Student: The target is the CSN8/PSMD8/EIF3K domain-containing protein from Dermanyssoidea: MMLPTETAEEIRAKYTEMQIELENLEIERGAADEVPADSVTSELYLQLMAIYLIQNDLPNAKFVWKRAPDNIRKSASLSGMHRVFLALWSRDFPATYTALNGTNWTPSVQPLIADLRSLTVLRARSLLSNSYADVSQEDFCLLMGVPMSTEGVAEACAELGWTLNGGRVIPAKPAPPTEQPLMSEAHLAKLAEFISFLEC

The starting nanobody, numbered sequentially, is: QVQLQESGGGLVQAGGSLRLSCAASGSLSGFGRLGWYRQAPGKQRELVAVIIKELQIYADSVKGRFTISRDNAKNTVYLQMDSLRPEDTAVYYCNARERGGNRPDYWGQGTQVTVSS

This is the structural model for those sequences.
């Protein structure tokens, strides 16, 4: 099992500019007399939908799917992405892993699928560490997308710093929450300095 | 103002390969989208390939045969064209769009690619 090495914030940051540029490409193509139902359009919708899912923007992912031409919507790839959307919408971890694994993704989409899987694993890790004293080995595998094997579970727990004891997985204590005030003394000082500059 | 200049076109036999280059007069880092379009005589210009950071999108007719790439150090965009067919005969244009969504496109003058049977 390969645990994610990036944070959720690092993963999502990779796609902010790509999202904007894909949105612009969609607008540009829609300005023609009609929206073409070709492979360029199919790839555009597929990548944009995946990126909205990565960004946890489920409403926009739904809208992408709804506006895709009917023949593109029925394609194996976009149908597969829609199943991922439905699983994420219902917050069903096993269904999400099944949907991610259930389509032969093209090379252009495979990195996005890998990042979606990583985000799902990170969410499950956070859920387990924040909300559970322990879980069964079976539930751990279902939530984390780990194959049911004692060796695999032990390896994952060692990598996480979690304890495996008698078929129970005991998560390590979560880090304390970070407190960030809405405005710090440094921010207030900068605002005061800026206001003084304007009044000159 | 950025200028784009295509090169690498020419005459090639079917099944052959060509590599098109698009040299930019300035940094590629200011562009959010880089691409190649083509126009055959009497036909509308069509998208061939675009690159958005690490994402690549290809027309169905060239998928698996053409590869778009960029070299930011050389301010150059490439189109590697393999397994060329007579249907690929066209003038190929480089295109770039600035970041930020509503900037105008920049276009090169075009380079002729002719594929003989």
């Amino acid at each position: 099992m390969m645990l994610p090495t990036e944070t959720a914030e690092e993963i999502r940051a990779k796609y902010t500019e790509m999202q904007i540029e894909l949105e612009n490409l969609e607008i540009e193509r829609g300005a023609a007399d009609e929206v073409p139902a070709d492979s360029v359009t199919s790839e555009l919708y597929l990548q944009l939908m995946a990126i909205y899912l990565i960004q946890n923007d489920l409403p926009n992912a739904k809208f992408v799917w709804k506006r895709a031409p009917d023949n593109i919507r029925k394609s194996a790839s976009l149908s597969g992405m829609h199943r991922v959307f439905l699983a994420l919408w219902s917050r069903d971890f096993p269904a999400t892993y099944t949907a991610l694994n259930g389509t032969n993704w093209t090379p252009s989409v495979q990195p996005l699928i890998a990042d979606l899987r990583s985000l799902t694993v990170l969410r499950a890790r956070s859920l387990l560490s924040n909300s559970y004293a322990d879980v069964s080995q079976e539930d751990f595998c279902l939530l984390m997308g780990v194959p049911m094997s004692t060796e695999g579970v032990a390896e994952a727990c060692a990598e996480l710093g979690w304890t495996l004891n008698g078929g129970r997985v005991i998560p390590a204590k979560p880090a304390p929450p970070t407190e960030q005030p809405l405005m710090s003394e440094a921010h207030l000082a900068k605002l005061a300095e800026f206001i003084s500059f304007l009044e000159c | 103002q950025v200028q784009l200049q295509e090169s690498g076109g020419g005459l090639v036999q079917a099944g052959g390969s060509l590599r098109l280059s698009c040299a930019a007069s300035g940094s590629l880092s200011g562009f959010g989208r880089l691409g190649w379009y083509r126009q055959a005589p009497g036909k509308q210009r069509e998208l061939v390939a675009v690159i958005i950071k690490e994402l690549q999108i290809y027309a169905d007719s060239v998928k698996g045969r053409f590869t778009i790439s960029r070299d930011n150090a050389k301010n150059t965009v490439y189109l590697q064209m393999d397994s060329l067919r007579p249907e690929d005969t066209a003038v190929y244009y480089c295109n770039a769009r600035e970041r930020g969504g509503n900037r105008p496109d920049y276009w090169g003058q075009g380079t002729q690619v002719t594929v003989s049977s």

Tutor: Every structure and binding outcome here is computed, not measured.

Student: In the nanobody, Gln56 in CDR2 makes a backbone hydrogen bond to the target's Gln47, and Arg97 in CDR3 grazes its Glu28. Are Q56L and R97K together likely to harm binding?

Tutor: No, they are likely beneficial, and this mutant becomes the parent. Leu56 keeps the backbone bond, which needs no particular side chain, and Lys97 forms a salt bridge with Glu28. That pairing may help, though neither replacement appears alone.

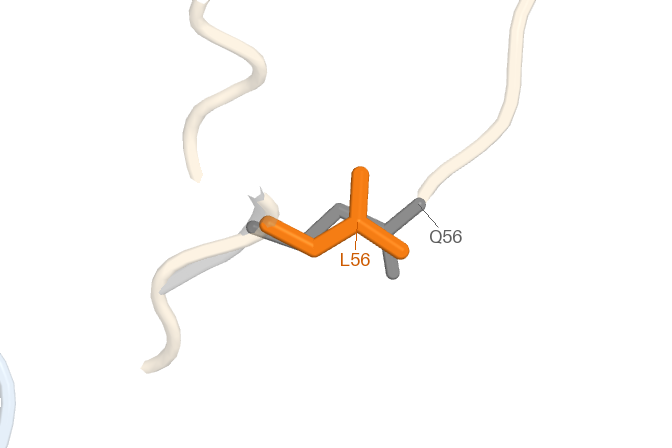
Q56L, with no target residue near enough to draw; close-ups show old side chains in gray, new ones in orange and target residues in blue. Only one of the repeated predictions is pictured each time, with dashes for its possible hydrogen bonds; only those that persist from model to model count as bonds in the text.

Student: Gly32 in CDR1 brushes the target's Glu17 and Glu21, while Leu55 in CDR2 rests against its Met18 and Leu22. Would G32K with L55F make a stronger or weaker candidate?

Tutor: Much weaker, it seems. No reliable pose emerges, so contacts cannot explain it. Either larger side chain might crowd the interface.

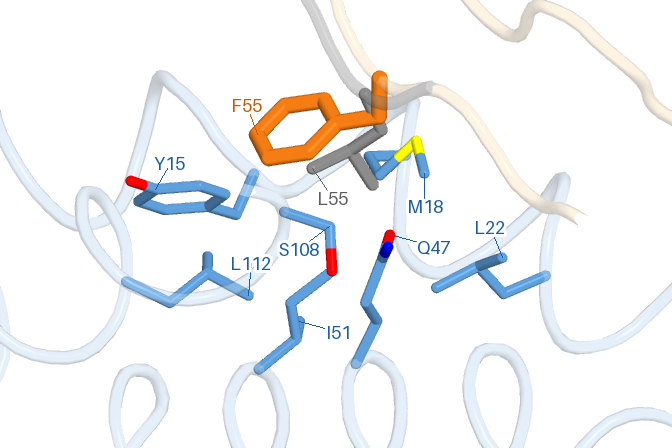
L55F among target residues including Met18, Leu22 and Gln47.

Student: Is binding better after I52K, E54I, L55W and E98R? Ile52 lies against the target's Met18, Glu21 and Leu22, Glu54 against Met18, and Leu55 against Met18 and Leu22. Glu98 has no steady partner.

Tutor: No, it is predicted to be far worse, with no trustworthy pose. A charge and a bulky ring may suit that greasy patch poorly, but four replacements obscure the cause.

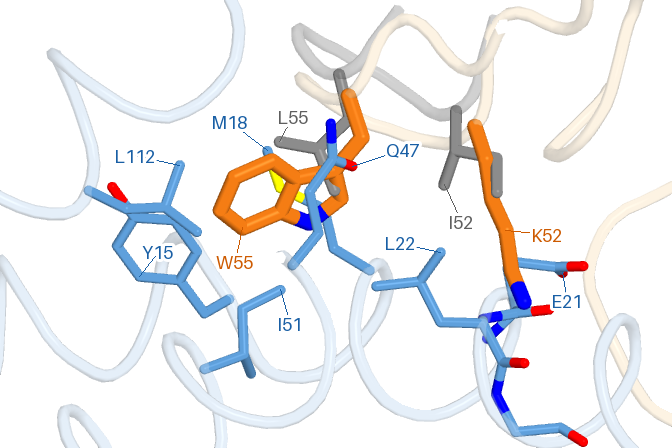
L55W and I52K overlaid on the parent's pose, near the target's Met18, Glu21 and Leu22.

Student: Do I52A, L55D, R99K and G101Y do anything to binding? Ile52 and Leu55 cover the target's Met18 and Leu22, Arg99 forms a salt bridge with its Glu17, and Gly101 has no stable contact.

Tutor: Yes, they greatly weaken predicted binding, and the pose is again uncertain. Shrinking Ile52 and charging position 55 plausibly sacrifice hydrophobic contact, though the CDR3 replacements could contribute.

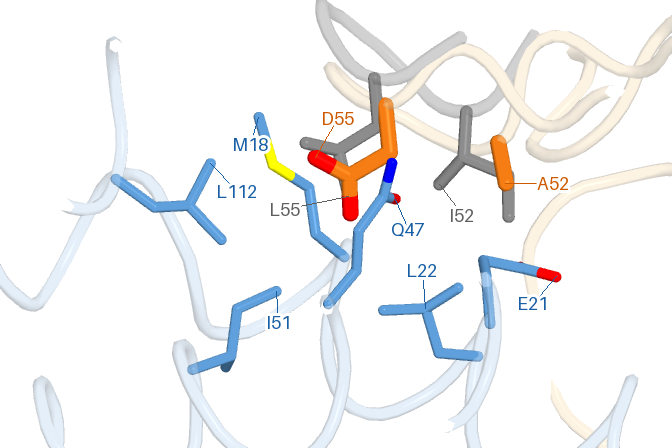
L55D and I52A overlaid on the parent's pose, beside the target's Met18 and Leu22.

Student: Tyr58 in CDR2 only skims the target's Val40 and Glu43. Is the Y58E mutant a stronger binder than the parent, or a weaker one?

Tutor: Neither; it is predicted to bind about equivalently, so the parent stays. Glu58 still skims Val40, suggesting that this peripheral side chain contributes little.

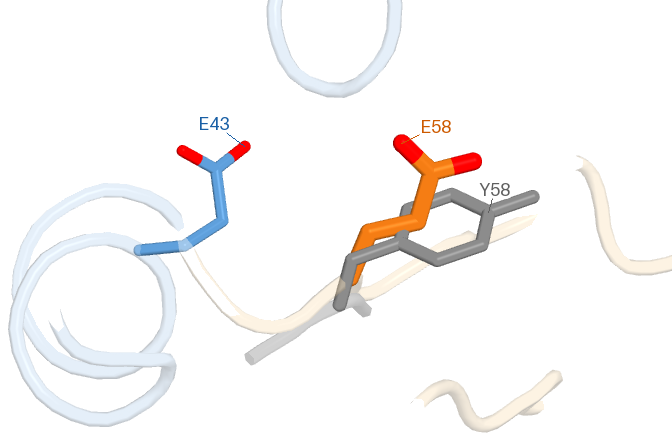
Y58E near the target's Glu43.

Student: Are L55D and L56F likely to be harmful? Leu55 touches the target's Met18 and Leu22, and the Leu56 backbone bonds to its Gln47.

Tutor: Yes, likely very harmful, with no dependable pose. Both mutants carrying Asp55 fare badly, perhaps because burying a carboxylate is costly, but both carry other replacements too.

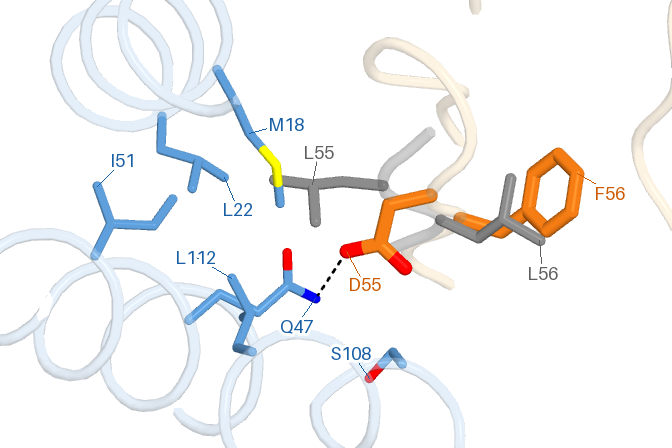
L55D and L56F near the target's Met18, Leu22 and Gln47.

Student: Arg33 in CDR1 lies along the target's Leu25 and forms a salt bridge with its Glu28. Would R33E, with L55F at the Met18 and Leu22 contact, give a stronger or weaker candidate?

Tutor: Far weaker, it seems. Glu33 puts a negative charge beside Glu28. Phe55 reaches the target's Tyr15, Met18, Gln47 and Leu112 but leaves Leu22, and the Leu56 backbone bond disappears. Repulsion and a poorly fitting ring may both matter.

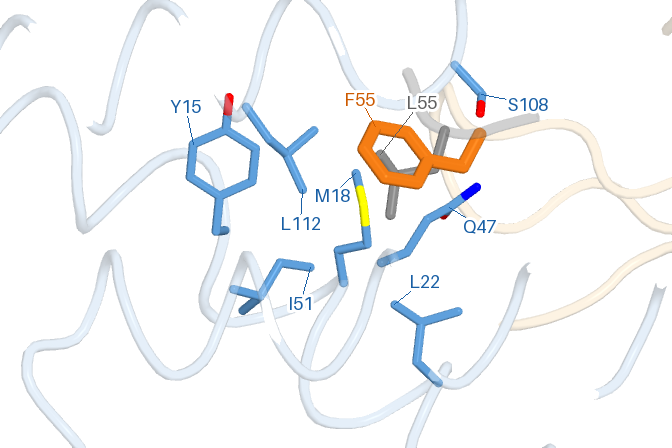
L55F with the target's Tyr15, Met18, Gln47 and Leu112 nearby.

Student: Is binding better after G32A and K53G? Gly32 just brushes the target's Glu17 and Glu21; Lys53 in CDR2 touches its Met18 and makes a salt bridge with Glu17.

Tutor: Better, yes, by prediction, and both carry forward. Ala32 settles against Glu21, as does Arg33, while Gly53 retains only slight contact with Met18. The lysine's salt bridge appears dispensable. Smaller residues may let the loops sit snugly, but the credit cannot be divided.

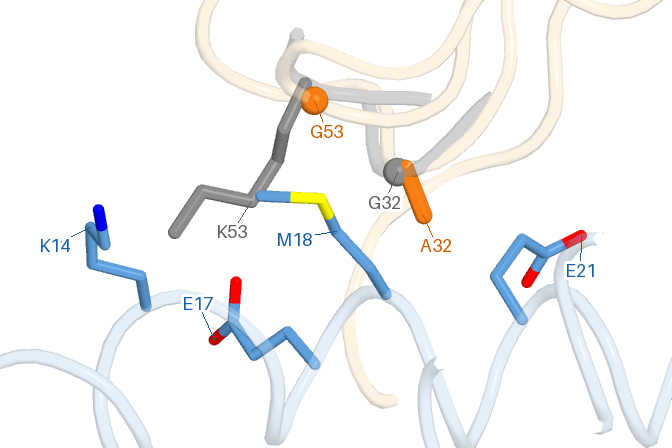
K53G and G32A near the target's Glu17, Met18 and Glu21.

Student: Do L55I and Y58G affect binding at all? Leu55 still meets the target's Met18 and Leu22, and Tyr58 grazes its Val40 and Glu43.

Tutor: Yes, they weaken it sharply in the model. Ile55 touches Met18 and Gln47 but misses Leu22. The Leu56 backbone bond goes, as does the salt bridge from the nanobody's Lys63 to Glu43. Leucine's shape may matter, although Gly58 could also loosen the backbone.

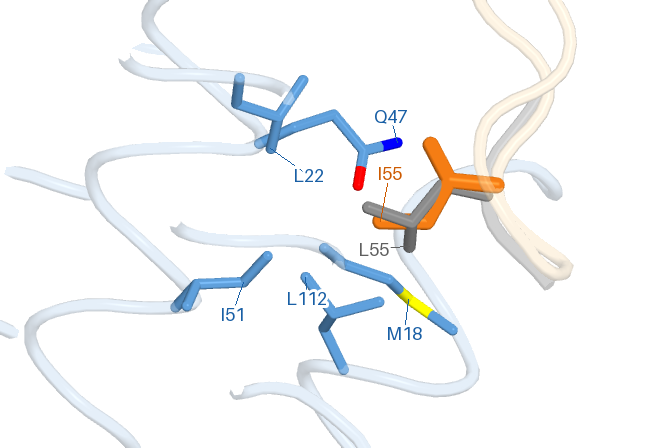
L55I beside the target's Met18, Leu22 and Gln47.

Student: Arg33 now has salt bridges to the target's Glu21 and Glu28, and touches its Leu25. Which describes R33P, a stronger binder or a weaker one?

Tutor: A much weaker one, as predicted. Pro33 holds no steady contact, and Leu55 slips off the target's Leu22. This lone replacement suggests that arginine's reach and charge matter, though proline may also distort the loop.

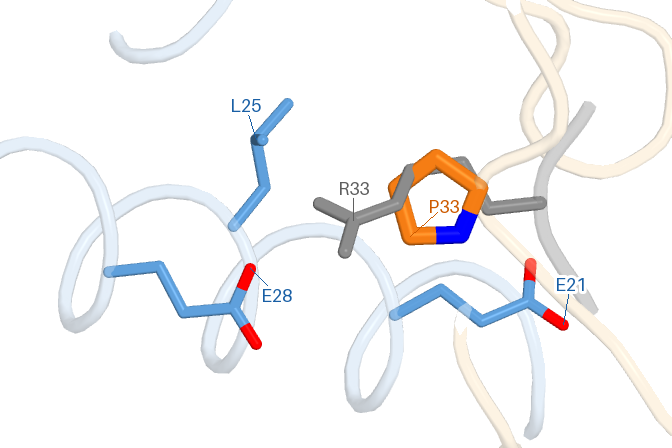
R33P facing the target's Glu21, Leu25 and Glu28.

Student: Are R33D and R99K likely to hurt? Arg33 pairs with those two glutamates, and Arg99 with the target's Glu17.

Tutor: Yes, they are likely harmful. Asp33 sits near the like-charged Glu21, Lys99 touches Glu17 without a salt bridge, and the pose shifts. Losing charge complementarity is a plausible cause.

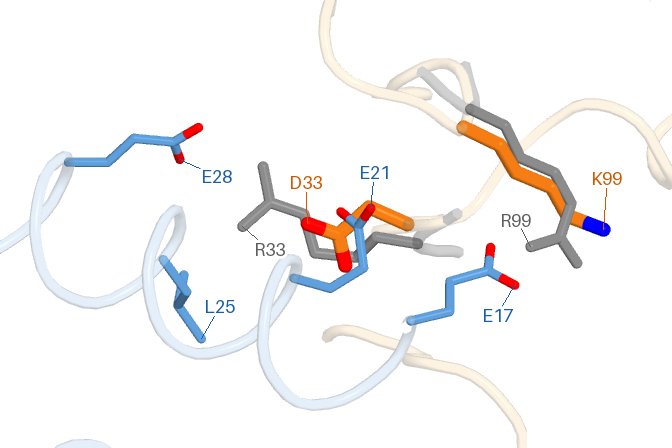
R33D and R99K with the target's Glu17, Glu21, Leu25 and Glu28.

Student: Ile57 in CDR2 lightly touches the target's Leu22, Leu25, Val40, Glu43 and Gln47. Would I57Y be a stronger or weaker candidate?

Tutor: Considerably weaker, it seems. Tyr57 presses against the target's Leu22, Leu25, Glu43 and Leu44, and hydrogen-bonds to Gln47. But the pose moves, parting Arg33 from the target's Glu21 and Ile52 from its Met18. The ring probably gains local contact by displacing the nanobody.

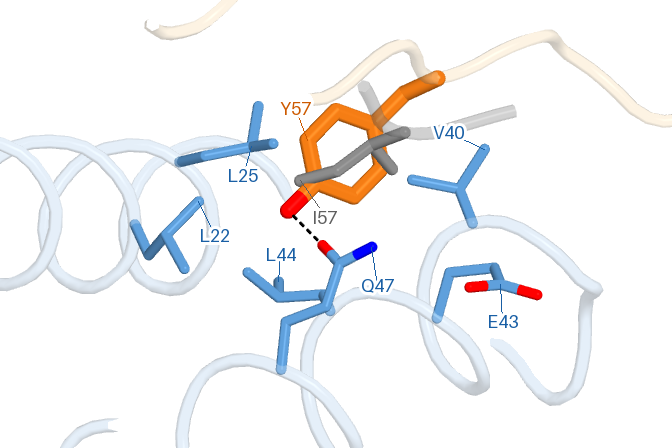
I57Y among the target's Leu22, Leu25, Glu43, Leu44 and Gln47.

Student: Val50 in CDR2 only just reaches the target's Leu25. Is binding better after V50Y?

Tutor: No, it is expected to be far worse. Tyr50 makes fuller contact with Leu25, while the nanobody's Asp60 loses a hydrogen bond to the target's Ser42. That hardly explains so large a drop; perhaps the ring lacks room.

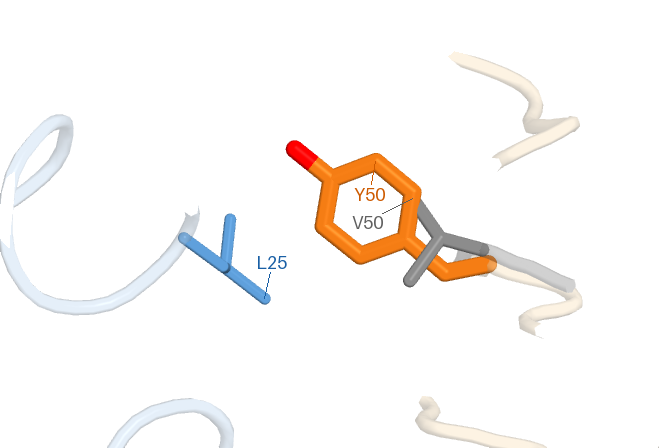
V50Y next to the target's Leu25.

Student: Glu54 in CDR2 now makes only glancing contact with the target's Met18. Does E54I alone do anything to binding?

Tutor: Yes, it strengthens predicted binding and gives the new parent. Ile54 nestles against Met18, while Leu55 gains the target's Gln47 and Ile57 its Glu43 and Leu44. A hydrocarbon probably suits methionine better than a carboxylate does. The earlier four-replacement mutant included E54I, showing how a combination can hide a benefit.

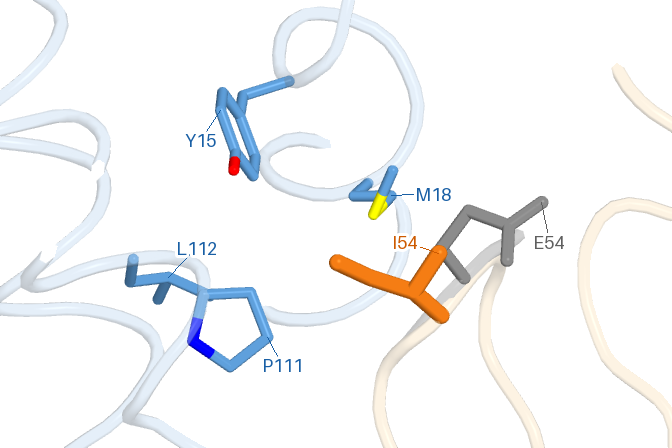
E54I near the target's Tyr15, Met18, Pro111 and Leu112.

Student: Gly101, Arg103, Pro104 and Asp105 in CDR3 have no steady target contact. Do G101Y, R103G, P104A and D105A together give a stronger binder or a weaker one?

Tutor: A stronger one, the model predicts, and all four are kept. Tyr101 lies against the target's Ile20 and Glu23, hydrogen-bonding to the latter. Lys97 switches its salt bridge from the target's Glu28 to Glu21. Tyrosine plausibly extends the interface, though the other three, still without steady contacts, might reshape the loop.

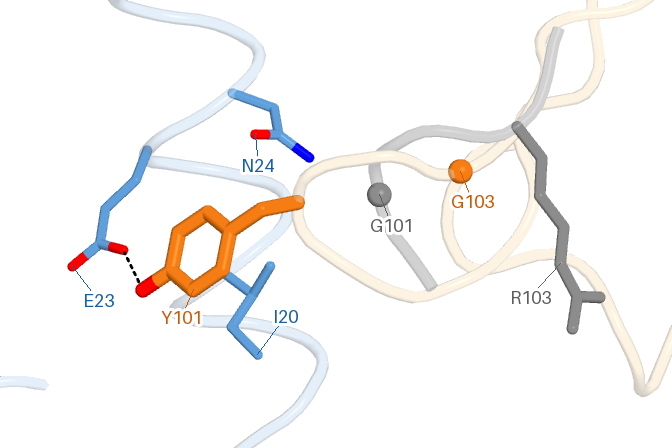
G101Y and R103G with the target's Ile20, Glu23 and Asn24.

Student: Is R33Q likely to be harmful? Arg33 still touches the target's Leu25 and bridges its Glu21 and Glu28.

Tutor: Yes, likely harmful, so the parent stays. Gln33 hydrogen-bonds to the side chain and backbone of Glu21, but loses Leu25 and both salt bridges. Lys97 regains Glu28, yet neutral hydrogen bonds apparently cannot replace a long, positive side chain here.

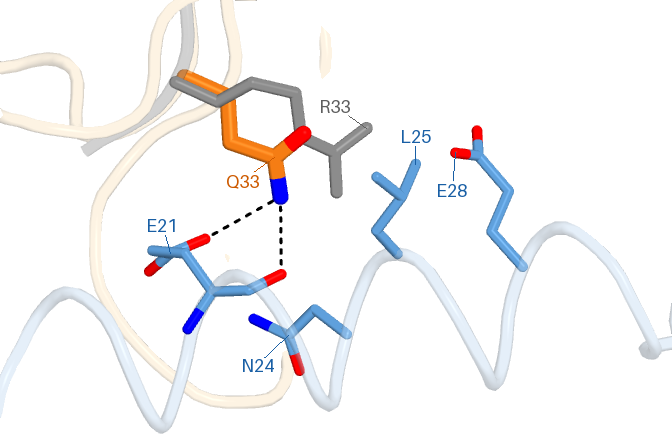
R33Q beside the target's Glu21, Asn24, Leu25 and Glu28.

Student: Which design is best overall?

Tutor: The one carrying G32A, K53G, E54I, Q56L, R97K, G101Y, R103G, P104A and D105A, predicted to bind far better than the start: QVQLQESGGGLVQAGGSLRLSCAASGSLSGFARLGWYRQAPGKQRELVAVIIGILLIYADSVKGRFTISRDNAKNTVYLQMDSLRPEDTAVYYCNAKERGYNGAAYWGQGTQVTVSS

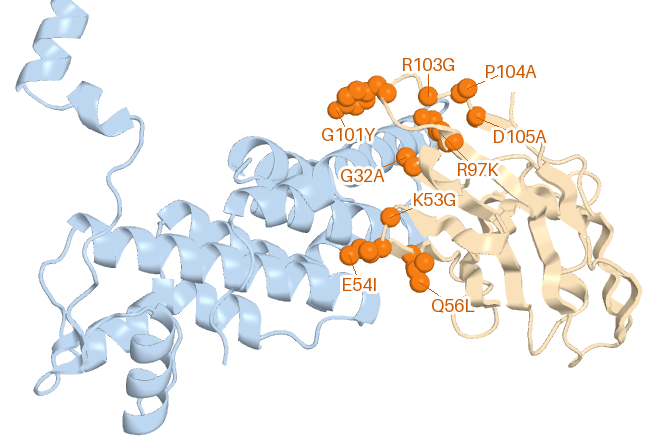
The final complex, with the target pale blue, the nanobody pale orange and side chains differing from the start as orange spheres.

Student: What does this target want from a binder?

Tutor: The predictions favor aliphatic side chains at nanobody positions 52, 54 and 55, covering the target's helical patch around Met18 and Leu22. They favor positive charge facing its Glu21 and Glu28, especially Arg33, supported by Lys97. Backbone hydrogen bonds from positions 56 and 60 reach the target's Gln47 and Ser39. Small residues at 32 and 53, and Tyr101 against the target's Ile20 and Glu23, are favored within their combinations.

They argue against acidic, proline or glutamine replacements at 33, and against tyrosine at 50 or 57, where extra contact accompanies weaker predicted binding. Leu55 is best kept: every mutant replacing it fares far worse, although none changes it alone.